# Exploring an antibody's interface with a ferredoxin-type domain

Target, a 2Fe-2S ferredoxin-type domain-containing protein: MIKLVVTDREGQVLSVNARAGISVMENIRELDNSVEAICGGLCACATCHVYIDPDWFPRLQSPAGEEQDLLQSLSGFNGARSRLSCQVEVSAELDGMALTIGPEE

Starting antibody Fv: VH: QVQLVQSGAEVKKPGSSVKVSCKASGGSFNKFRIHWVRQAPGQGLEWMGGITAKYDTADYNQRFKGRVTITADESTSTAYMELSSLRSEDTAVYYCARLNPKGLPSLGFYYWGQGTLVTVSS VL: DIVMTQTPLSLSVTPGQPASISCRSSQSLGQSNALIIHHWYLQKPGQSPQLLIYFVSDRASGVPDRFSGSGSGTDFTLKISRVEAEDVGVYYCMQKLDVLYTFGQGTKLEIK

Computed backbone of the complex, before any changes:
């Protein structure tokens, strides 16, 4: 069982039972005050922006150029924490990963 | 096996600074933060800050604002904590610590250095 | 800053008897402050701290099932169902709020 520790936009901390093999976005989009994910994970918009906990961020594969370009357009971009949650696949190695839902853009 | 080995004990005068090292072995230095926690004699634990060597990014406990600097050297797998403007109340054992690697459900500070006693006295 | 308050600060327990340690977090410093992670550590005499309980109730590897954690909101409890001589030391609760870690002041457990 994989757990994600998610802080929503109102500061509430939620434990999410996550399914491996799909994205973080797909696991968290049904939460209240969560990512909009308007493009559905096509990496064509930045509405699935999250802040990965600094203890976890370096464990993830670096974002590809397309993801990086979208992230850098955000007013809330943080190069030490920001990812598009649709581009992060859940696996057993991410059990316990903490993240915060990014602000609405 | 992850091991964290710290530099030896130091005696310092008030107003000076100290730099404690923490050499990590047995793991991927760049994939994990190194954290610093201190313990004054007879007192509890106090988190000071942590660093991600890969991105050279550090976060600090606001209590130490302006006095603590945490750095890392990737080539030697060593993290450093420097505390300036030392006071007698900074006398403590200083620990470095790290989270568990992947594959375990433990997310707290699992690996700890042996501690470095810093004594501040005139 | 957020303060974690442990009670009691010390206890003496006859071997085989239960023990209970409470940890209370002070109020949040703002709407962005939320409890993310709550852990318990044991520091045995002369040793570095060791992780005991993580995520409120999950035991770290090698921790006996006589240790249990519970709680929610601002109130958390560590229980030892039957105290043994090897359980002596100082117990700390810790919380992580965003990127900040805060420890309780510690609870010393002695056998007597």
């Amino acid at each position: 069982m994989i757990k994600l520790v998610v802080t929503d936009r109102e500061g509430q901390v939620l434990s999410v039972n996550a399914r491996a093999g799909i994205s973080v976005m797909e696991n968290i989009r049904e939460l209240d005050n969560s990512v909009e994910a308007i493009c559905g994970g096509l990496c064509a918009c930045a509405t699935c922006h999250v802040y990965i906990d600094p203890d976890w961020f370096p464990r993830l594969q670096s974002p590809a150029g397309e993801e990086q370009d979208l992230l850098q357009s955000l007013s809330g971009f943080n190069g030490a924490r920001s990812r598009l949650s649709c581009q992060v696949e859940v696996s057993a190695e991410l059990d316990g990963m903490a993240l915060t839902i990014g602000p609405e853009e | 096996q992850v091991q964290l080995v710290q530099s030896g004990a130091e005696v310092k005068k008030p107003g000076s600074s100290v730099k404690v090292s923490c050499k990590a072995s047995g793991g991927s230095f760049n994939k994990f933060r190194i954290h610093w926690v201190r313990q004054a004699p007879g007192q509890g634990l106090e988190w000071m800050g942590g660093i991600t060597a890969k991105y050279d990014t550090a976060d600090y406990n606001q209590r130490f604002k302006g006095r603590v600097t945490i750095t890392a050297d990737e080539s030697t797998s060593t993290a450093y904590m420097e505390l300036s403007s030392l006071r007698s109340e900074d006398t403590a054992v200083y620990y470095c610590a790290r989270l568990n690697p992947k594959g375990l459900p433990s997310l707290g500070f699992y690996y700890w250095g042996q501690g470095t006693l810093v004594t501040v006295s005139s | 800053d957020i303060v974690m308050t442990q009670t009691p600060l010390s206890l003496s327990v006859t071997p085989g008897q239960p023990a209970s340690i409470s940890c209370r977090s002070s109020q949040s410093l703002g709407q962005s402050n939320a409890l993310i992670i709550h852990h318990w550590y044991l520091q045995k005499p002369g040793q570095s701290p060791q992780l005991l309980i993580y995520f409120v109730s999950d035991r770290a590897s090698g921790v006996p099932d006589r240790f249990s954690g519970s709680g929610s909101g601002t109130d958390f409890t560590l229980k030892i169902s039957r105290v043994e001589a090897e359980d002596v030391g100082v117990y700390y609760c810790m919380q992580k709020l965003d990127v900040l870690y805060t420890f309780g002041q510690g609870t010393k457990l002695e056998i007597k």

The site centred on a target loop containing D53, P54, D55 and W56, followed by a short helix at F57, P58 and R59. Target A80 and R81 lay nearby, as did a strand surface carrying K3, V5 and V13.

In the starting design, heavy-chain R33, H35 and L99 and light-chain K96 and Y101 gathered around target D55, while the heavy-chain loops CDR-H1 and CDR-H2 covered the helix. Residues are numbered sequentially along each chain. All structures and binding effects described here were computed, not measured.

## Mutant 1

Introduced together into the starting design, heavy-chain L99→V, N100→Y and L107→I severely impaired predicted binding. In CDR-H3, L99 had rested against target D55 and L107 against target W56, while N100 grazed target R59. The mutant could not be placed reliably on the target. Branching near the backbone or the added ring may have distorted the loop, but no single swap could be blamed.

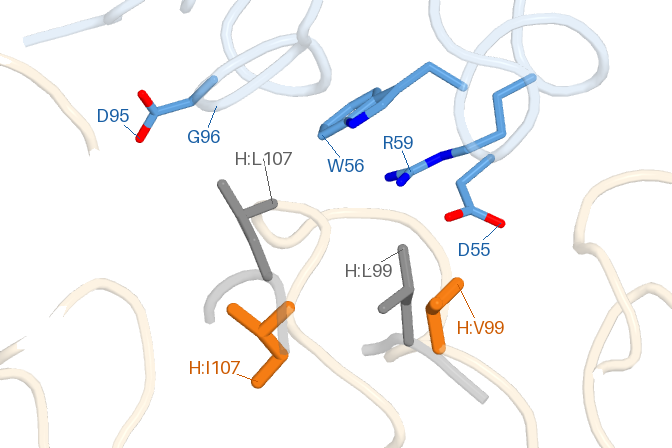
Heavy-chain L107→I and L99→V near target D55, W56 and R59, with old side chains gray, new ones orange and target residues blue. Only one of the repeated predictions is pictured each time, with dashes for its possible hydrogen bonds; the description keeps to bonds found in a majority of the models.

## Mutant 2

The predicted effect of light-chain Y101→L on binding was roughly neutral. This CDR-L3 tyrosine had hydrogen-bonded to target D55. Leucine made no consistent contact, although heavy-chain K54 now touched target P58. The hydrogen bond seemed dispensable, perhaps because the aspartate had other polar partners. The starting design remained the current lead.

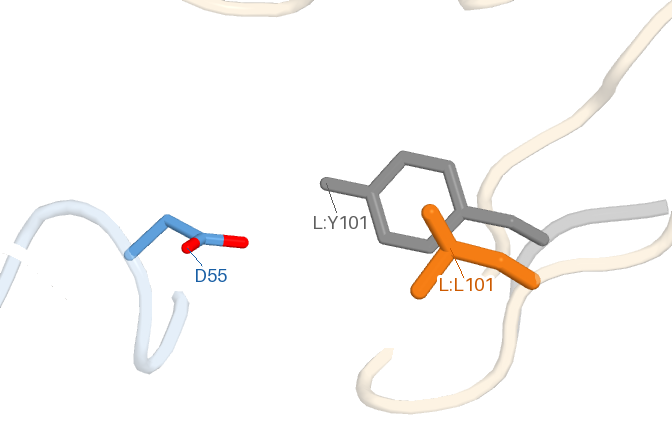
Light-chain Y101→L beside target D55.

## Mutant 3

The heavy-chain T52→V mutant was predicted to lose much of its affinity. T52, in CDR-H2, had lain against target P58, and with valine no dependable binding arrangement emerged. Since these side chains are nearly the same size, the threonine hydroxyl probably mattered.

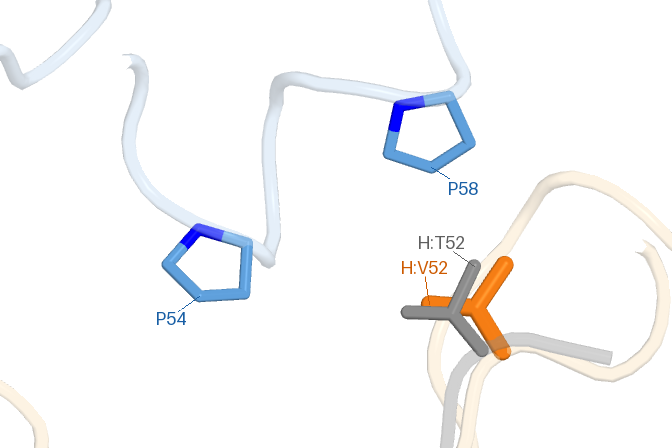
Heavy-chain T52→V, overlaid on the earlier pose, near target P54 and P58.

## Mutant 4

The binder bearing heavy-chain K31→Y fell far short of the current lead in the predictions. K31, in CDR-H1, had only brushed target D55, P58 and R59, yet the mutant's position on the target became uncertain. Such light contacts did not explain the loss, though a rigid ring may have fitted poorly here.

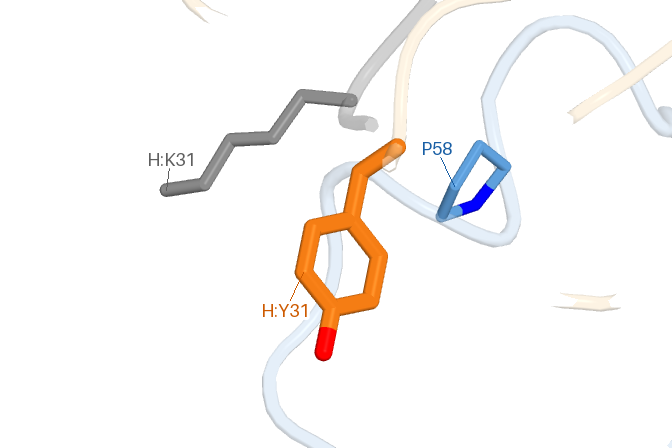
Heavy-chain K31→Y, overlaid on the earlier pose, near target P58.

## Mutant 5

Swapped into the current lead, heavy-chain L107→M with light-chain A34→T and K96→Q sharply weakened modelled binding. Heavy-chain L107 had contacted target W56, light-chain A34 had skimmed target V13, and light-chain K96 had formed salt bridges with target D53 and D55. No trustworthy complex emerged. Losing the lysine's charge was a plausible cause, but it was not isolated.

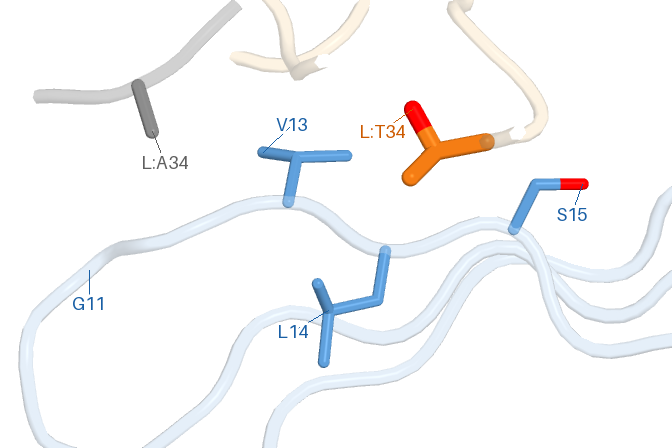
Light-chain A34→T, overlaid on the earlier pose, near target G11, V13, L14 and S15.

## Mutant 6

The effect of light-chain L29→H on computed binding was positive. Neither residue at this CDR-L1 position held a lasting target contact, but heavy-chain K31 now settled against target R59. The benefit was presumably indirect, perhaps through loop shape. This mutant became the current lead.

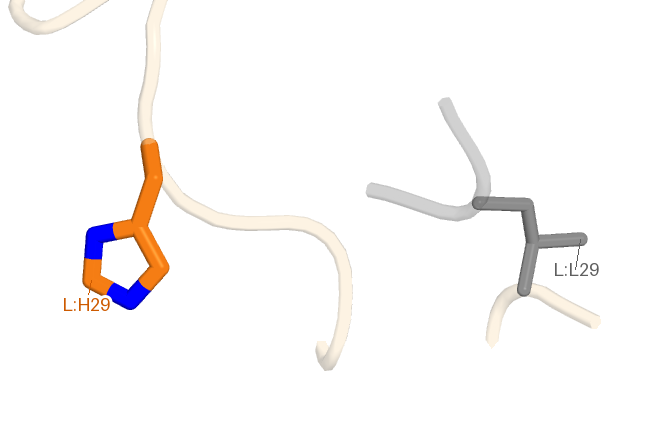
Light-chain L29→H, with the old binder overlaid on the new pose and no target residue close enough to draw.

## Mutant 7

The mutant combining heavy-chain N30→S with light-chain G30→I and F55→L was expected to bind far more weakly. Light-chain F55, in CDR-L2, had covered target K3, V5 and G96. Heavy-chain N30 had just reached target P58, and light-chain G30 had no regular partner. The new complex was poorly defined. Losing either the aromatic surface or glycine's flexibility could have contributed.

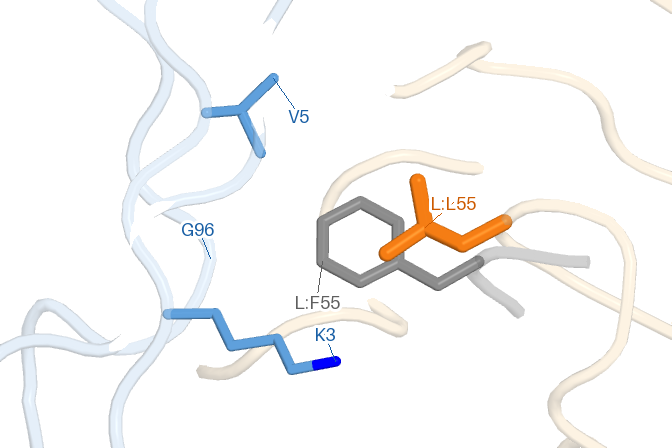
Light-chain F55→L beside target K3, V5 and G96.

## Mutant 8

The binder bearing light-chain D98→Y was predicted to underperform the current lead by a wide margin. D98, in CDR-L3, had formed a salt bridge with target R81. Neutral, bulky tyrosine cannot supply that charge pairing, which may be why no convincing bound structure appeared.

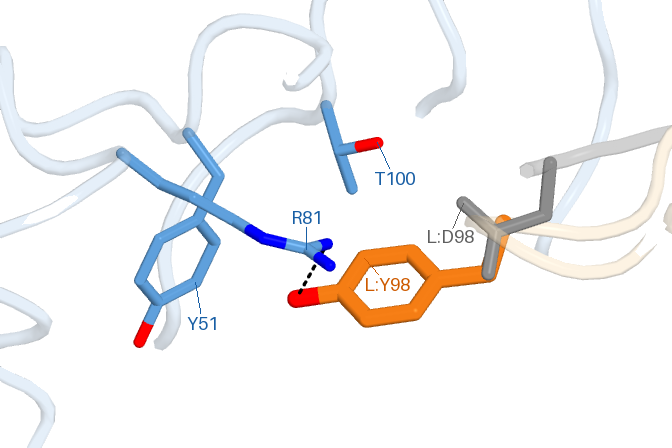
Light-chain D98→Y near target Y51, R81 and T100.

## Mutant 9

Added to the current lead, heavy-chain F32→W with light-chain I37→M and D98→T greatly impaired predicted binding. The original residues had met target R59, V5 and R81, respectively, and the mutant found no reliable placement. The aspartate's charge was again removed, although the larger ring or the methionine could also have hurt.

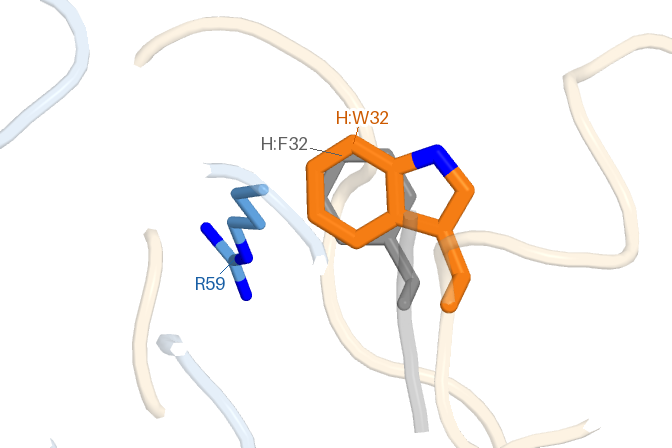
Heavy-chain F32→W beside target R59.

## Mutant 10

The modelled effect of heavy-chain L99→S on binding was strongly negative. Leucine had pressed against target D55, whereas serine left the binding geometry unresolved. A small polar side chain probably could not fill the space at the base of CDR-H3.

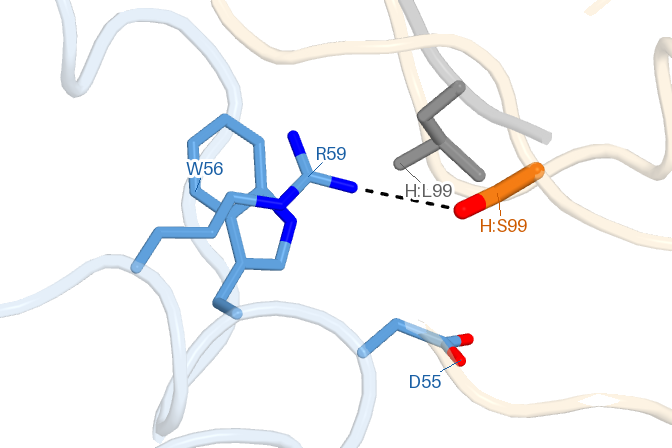
Heavy-chain L99→S near target D55, W56 and R59.

## Mutant 11

The heavy-chain R33→H mutant suffered a large drop in predicted affinity. In the current lead, this CDR-H1 arginine lay along target P54 and D55 and formed a salt bridge with the latter. Histidine gave no credible complex, plausibly because it is shorter and mostly uncharged.

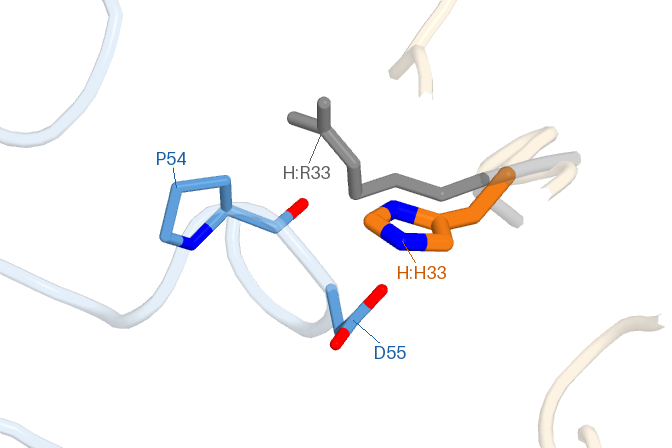
Heavy-chain R33→H, overlaid on the earlier pose, beside target P54 and D55.

## Mutant 12

The binder bearing heavy-chain L99→D fared far worse than the current lead in the modelling. The leucine's contact with target D55 gave way to an uncertain interface. Repulsion between the aspartates may have contributed, but serine had also failed, so lost hydrophobic bulk was the simpler shared explanation.

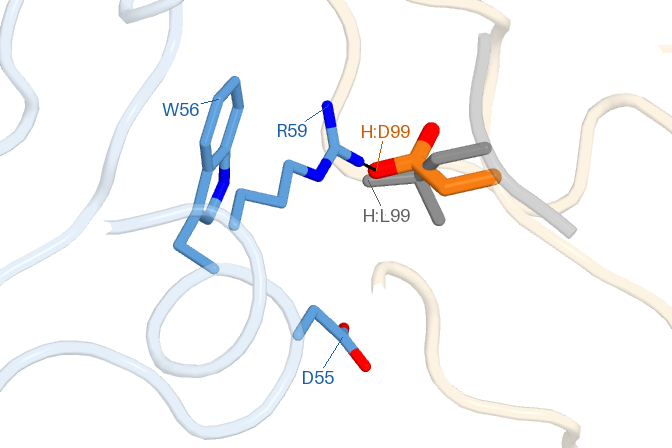
Heavy-chain L99→D near target D55, W56 and R59.

## Mutant 13

Swapped into the current lead, light-chain L97→F boosted predicted binding. Neither side chain engaged the target consistently, though heavy-chain Y55 gained contact with target A80. Sitting between light-chain K96 and D98, the ring may have steadied the loop that presents their charges. The swap joined light-chain H29 in the current lead.

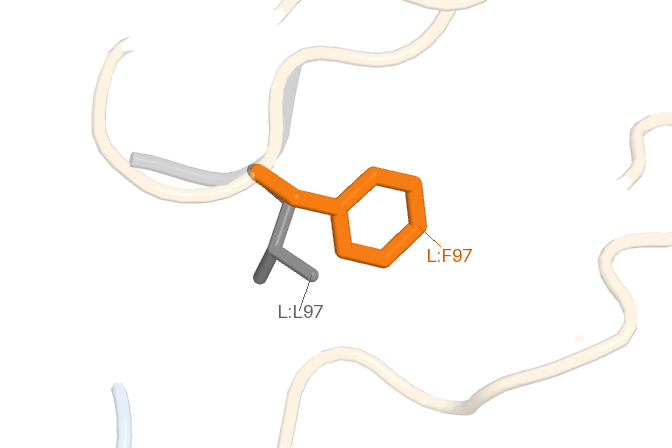
Light-chain L97→F, with no target residue close enough to draw.

## Mutant 14

The effect of heavy-chain G103→I on computed binding was severely negative. This CDR-H3 glycine had lightly touched target A92 and E93, and with isoleucine the antibody had no well-defined position. The loop may have needed glycine's backbone freedom or small size.

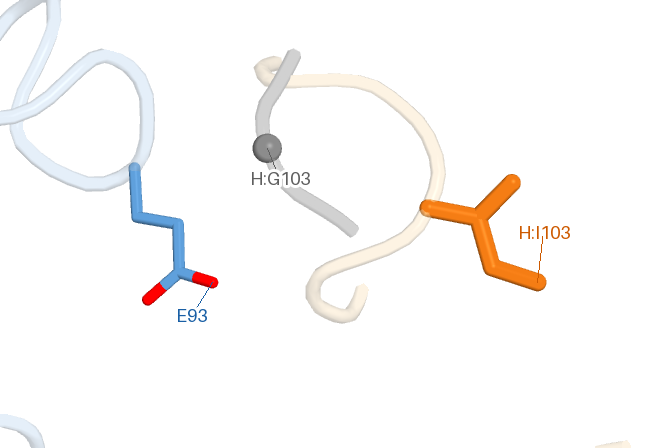
Heavy-chain G103→I, overlaid on the earlier pose, near target E93.

## Mutant 15

The light-chain D98→Y mutant, now made alongside light-chain F97, was predicted to lose affinity. Tyrosine leaned against target T7, and heavy-chain K102 reached target E93, but the salt bridge to target R81 was gone. The setback was smaller than in mutant 8, yet the new packing apparently did not replace the charge pair.

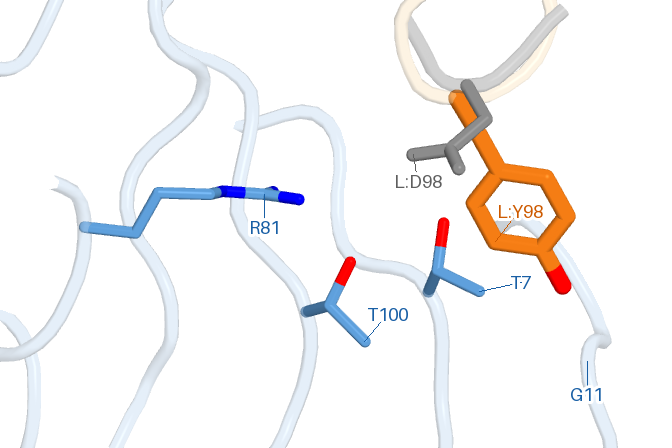
Light-chain D98→Y near target T7, G11, R81 and T100.

## Mutant 16

The binder bearing heavy-chain R33→V trailed far behind the current lead in predicted binding. Valine still touched target P54 and D55, and heavy-chain K54 gained contact with target P58, so the contacts did not explain the loss. Together with the histidine result, it suggested a need for arginine's reach or positive charge.

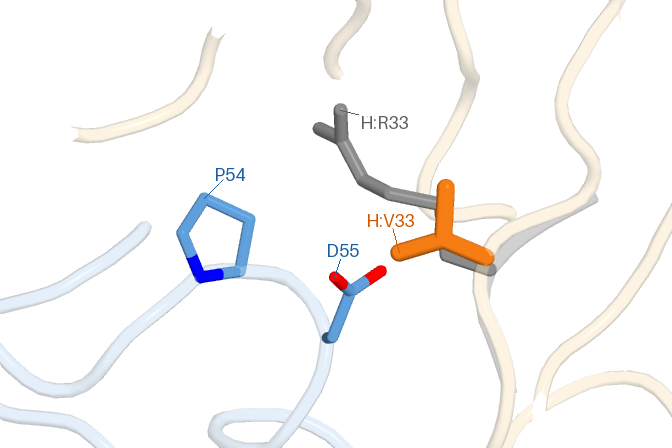
Heavy-chain R33→V beside target P54 and D55.

## Mutant 17

Introduced into the current lead, heavy-chain P101→G and L107→S with light-chain Q31→H greatly boosted predicted binding. Heavy-chain P101 had only grazed target R59, but now both G101 and its neighbour N100 made backbone hydrogen bonds to that arginine. Heavy-chain S107 gave up the leucine's contact with target W56, which heavy-chain L99 took over.

Light-chain H31 brushed target G11, where glutamine had brushed target Q12 and V13. Heavy-chain K54 gained contact with target P58, while heavy-chain Y55 left target A80. Proline restricts the backbone and lacks an amide hydrogen, so its removal may have let CDR-H3 fit the helix better, although no swap was tested alone. All three were carried forward.

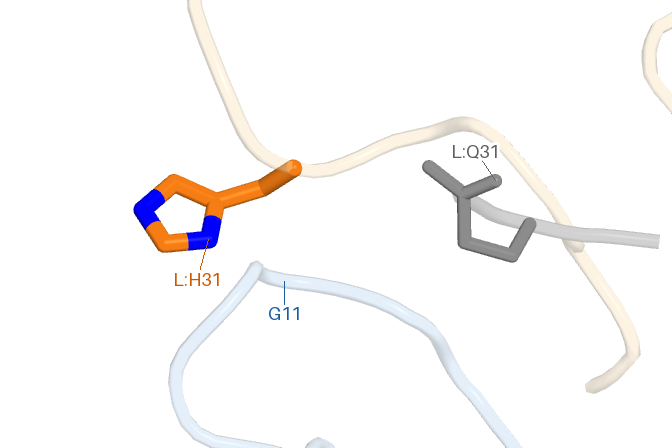
Light-chain Q31→H near target G11, with the old binder overlaid on the new pose.

## Mutant 18

The predicted effect of light-chain K96→G on binding was strongly negative. This CDR-L3 lysine had paired with target D53 and D55, and without it no dependable complex was found. Glycine may have loosened the loop, but lost positive charge fitted both this result and mutant 5.

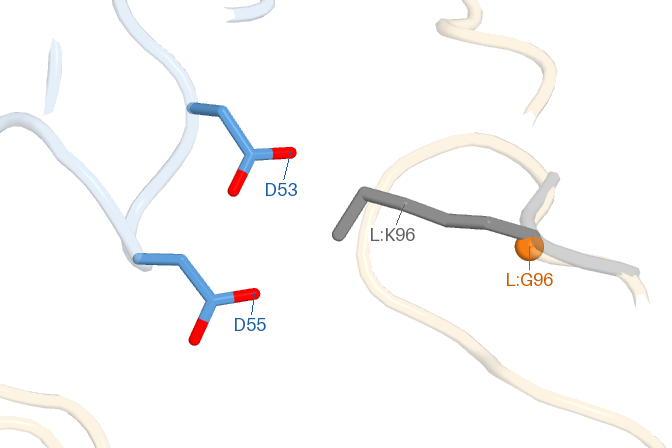
Light-chain K96→G, overlaid on the earlier pose, beside target D53 and D55.

## The resulting design

The best design was mutant 17: VH: QVQLVQSGAEVKKPGSSVKVSCKASGGSFNKFRIHWVRQAPGQGLEWMGGITAKYDTADYNQRFKGRVTITADESTSTAYMELSSLRSEDTAVYYCARLNGKGLPSSGFYYWGQGTLVTVSS VL: DIVMTQTPLSLSVTPGQPASISCRSSQSHGHSNALIIHHWYLQKPGQSPQLLIYFVSDRASGVPDRFSGSGSGTDFTLKISRVEAEDVGVYYCMQKFDVLYTFGQGTKLEIK

It carried heavy-chain P101→G and L107→S with light-chain L29→H, Q31→H and L97→F. Its predicted binding was far better than that of the starting design, and its interface was modelled with confidence.

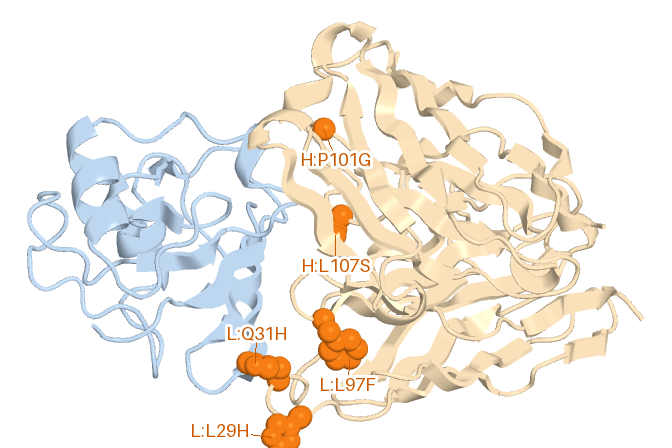
The whole final complex, with the target pale blue, the binder pale orange and side chains that differ from the start as orange spheres.

## What this target wants from a binder

The predictions favored complementary charges: light-chain K96 facing target D53 and D55, heavy-chain R33 beside target D55, and light-chain D98 opposite target R81. They also favored a hydrophobic leucine at heavy-chain 99 against target D55 and W56, and a small hydroxyl-bearing residue at heavy-chain 52, where threonine hydrogen-bonded to the backbone of target P54 in the final model.

In the best design, aromatic heavy-chain F32 and Y55 covered the target helix, and CDR-H3, with glycine at 101, made backbone hydrogen bonds to target R59. Hydrophobic light-chain I36, I37 and F55 covered the strand surface around target V5, although their individual contributions were not isolated. Light-chain H29 and F97 helped without steady contacts of their own.

The predictions argued against removing the complementary charges, making heavy-chain 99 small or acidic, dropping the hydroxyl at heavy-chain 52, or placing bulky residues at heavy-chain 31 and 103. They favored keeping the core around target D55 and adjusting the loops that surround it.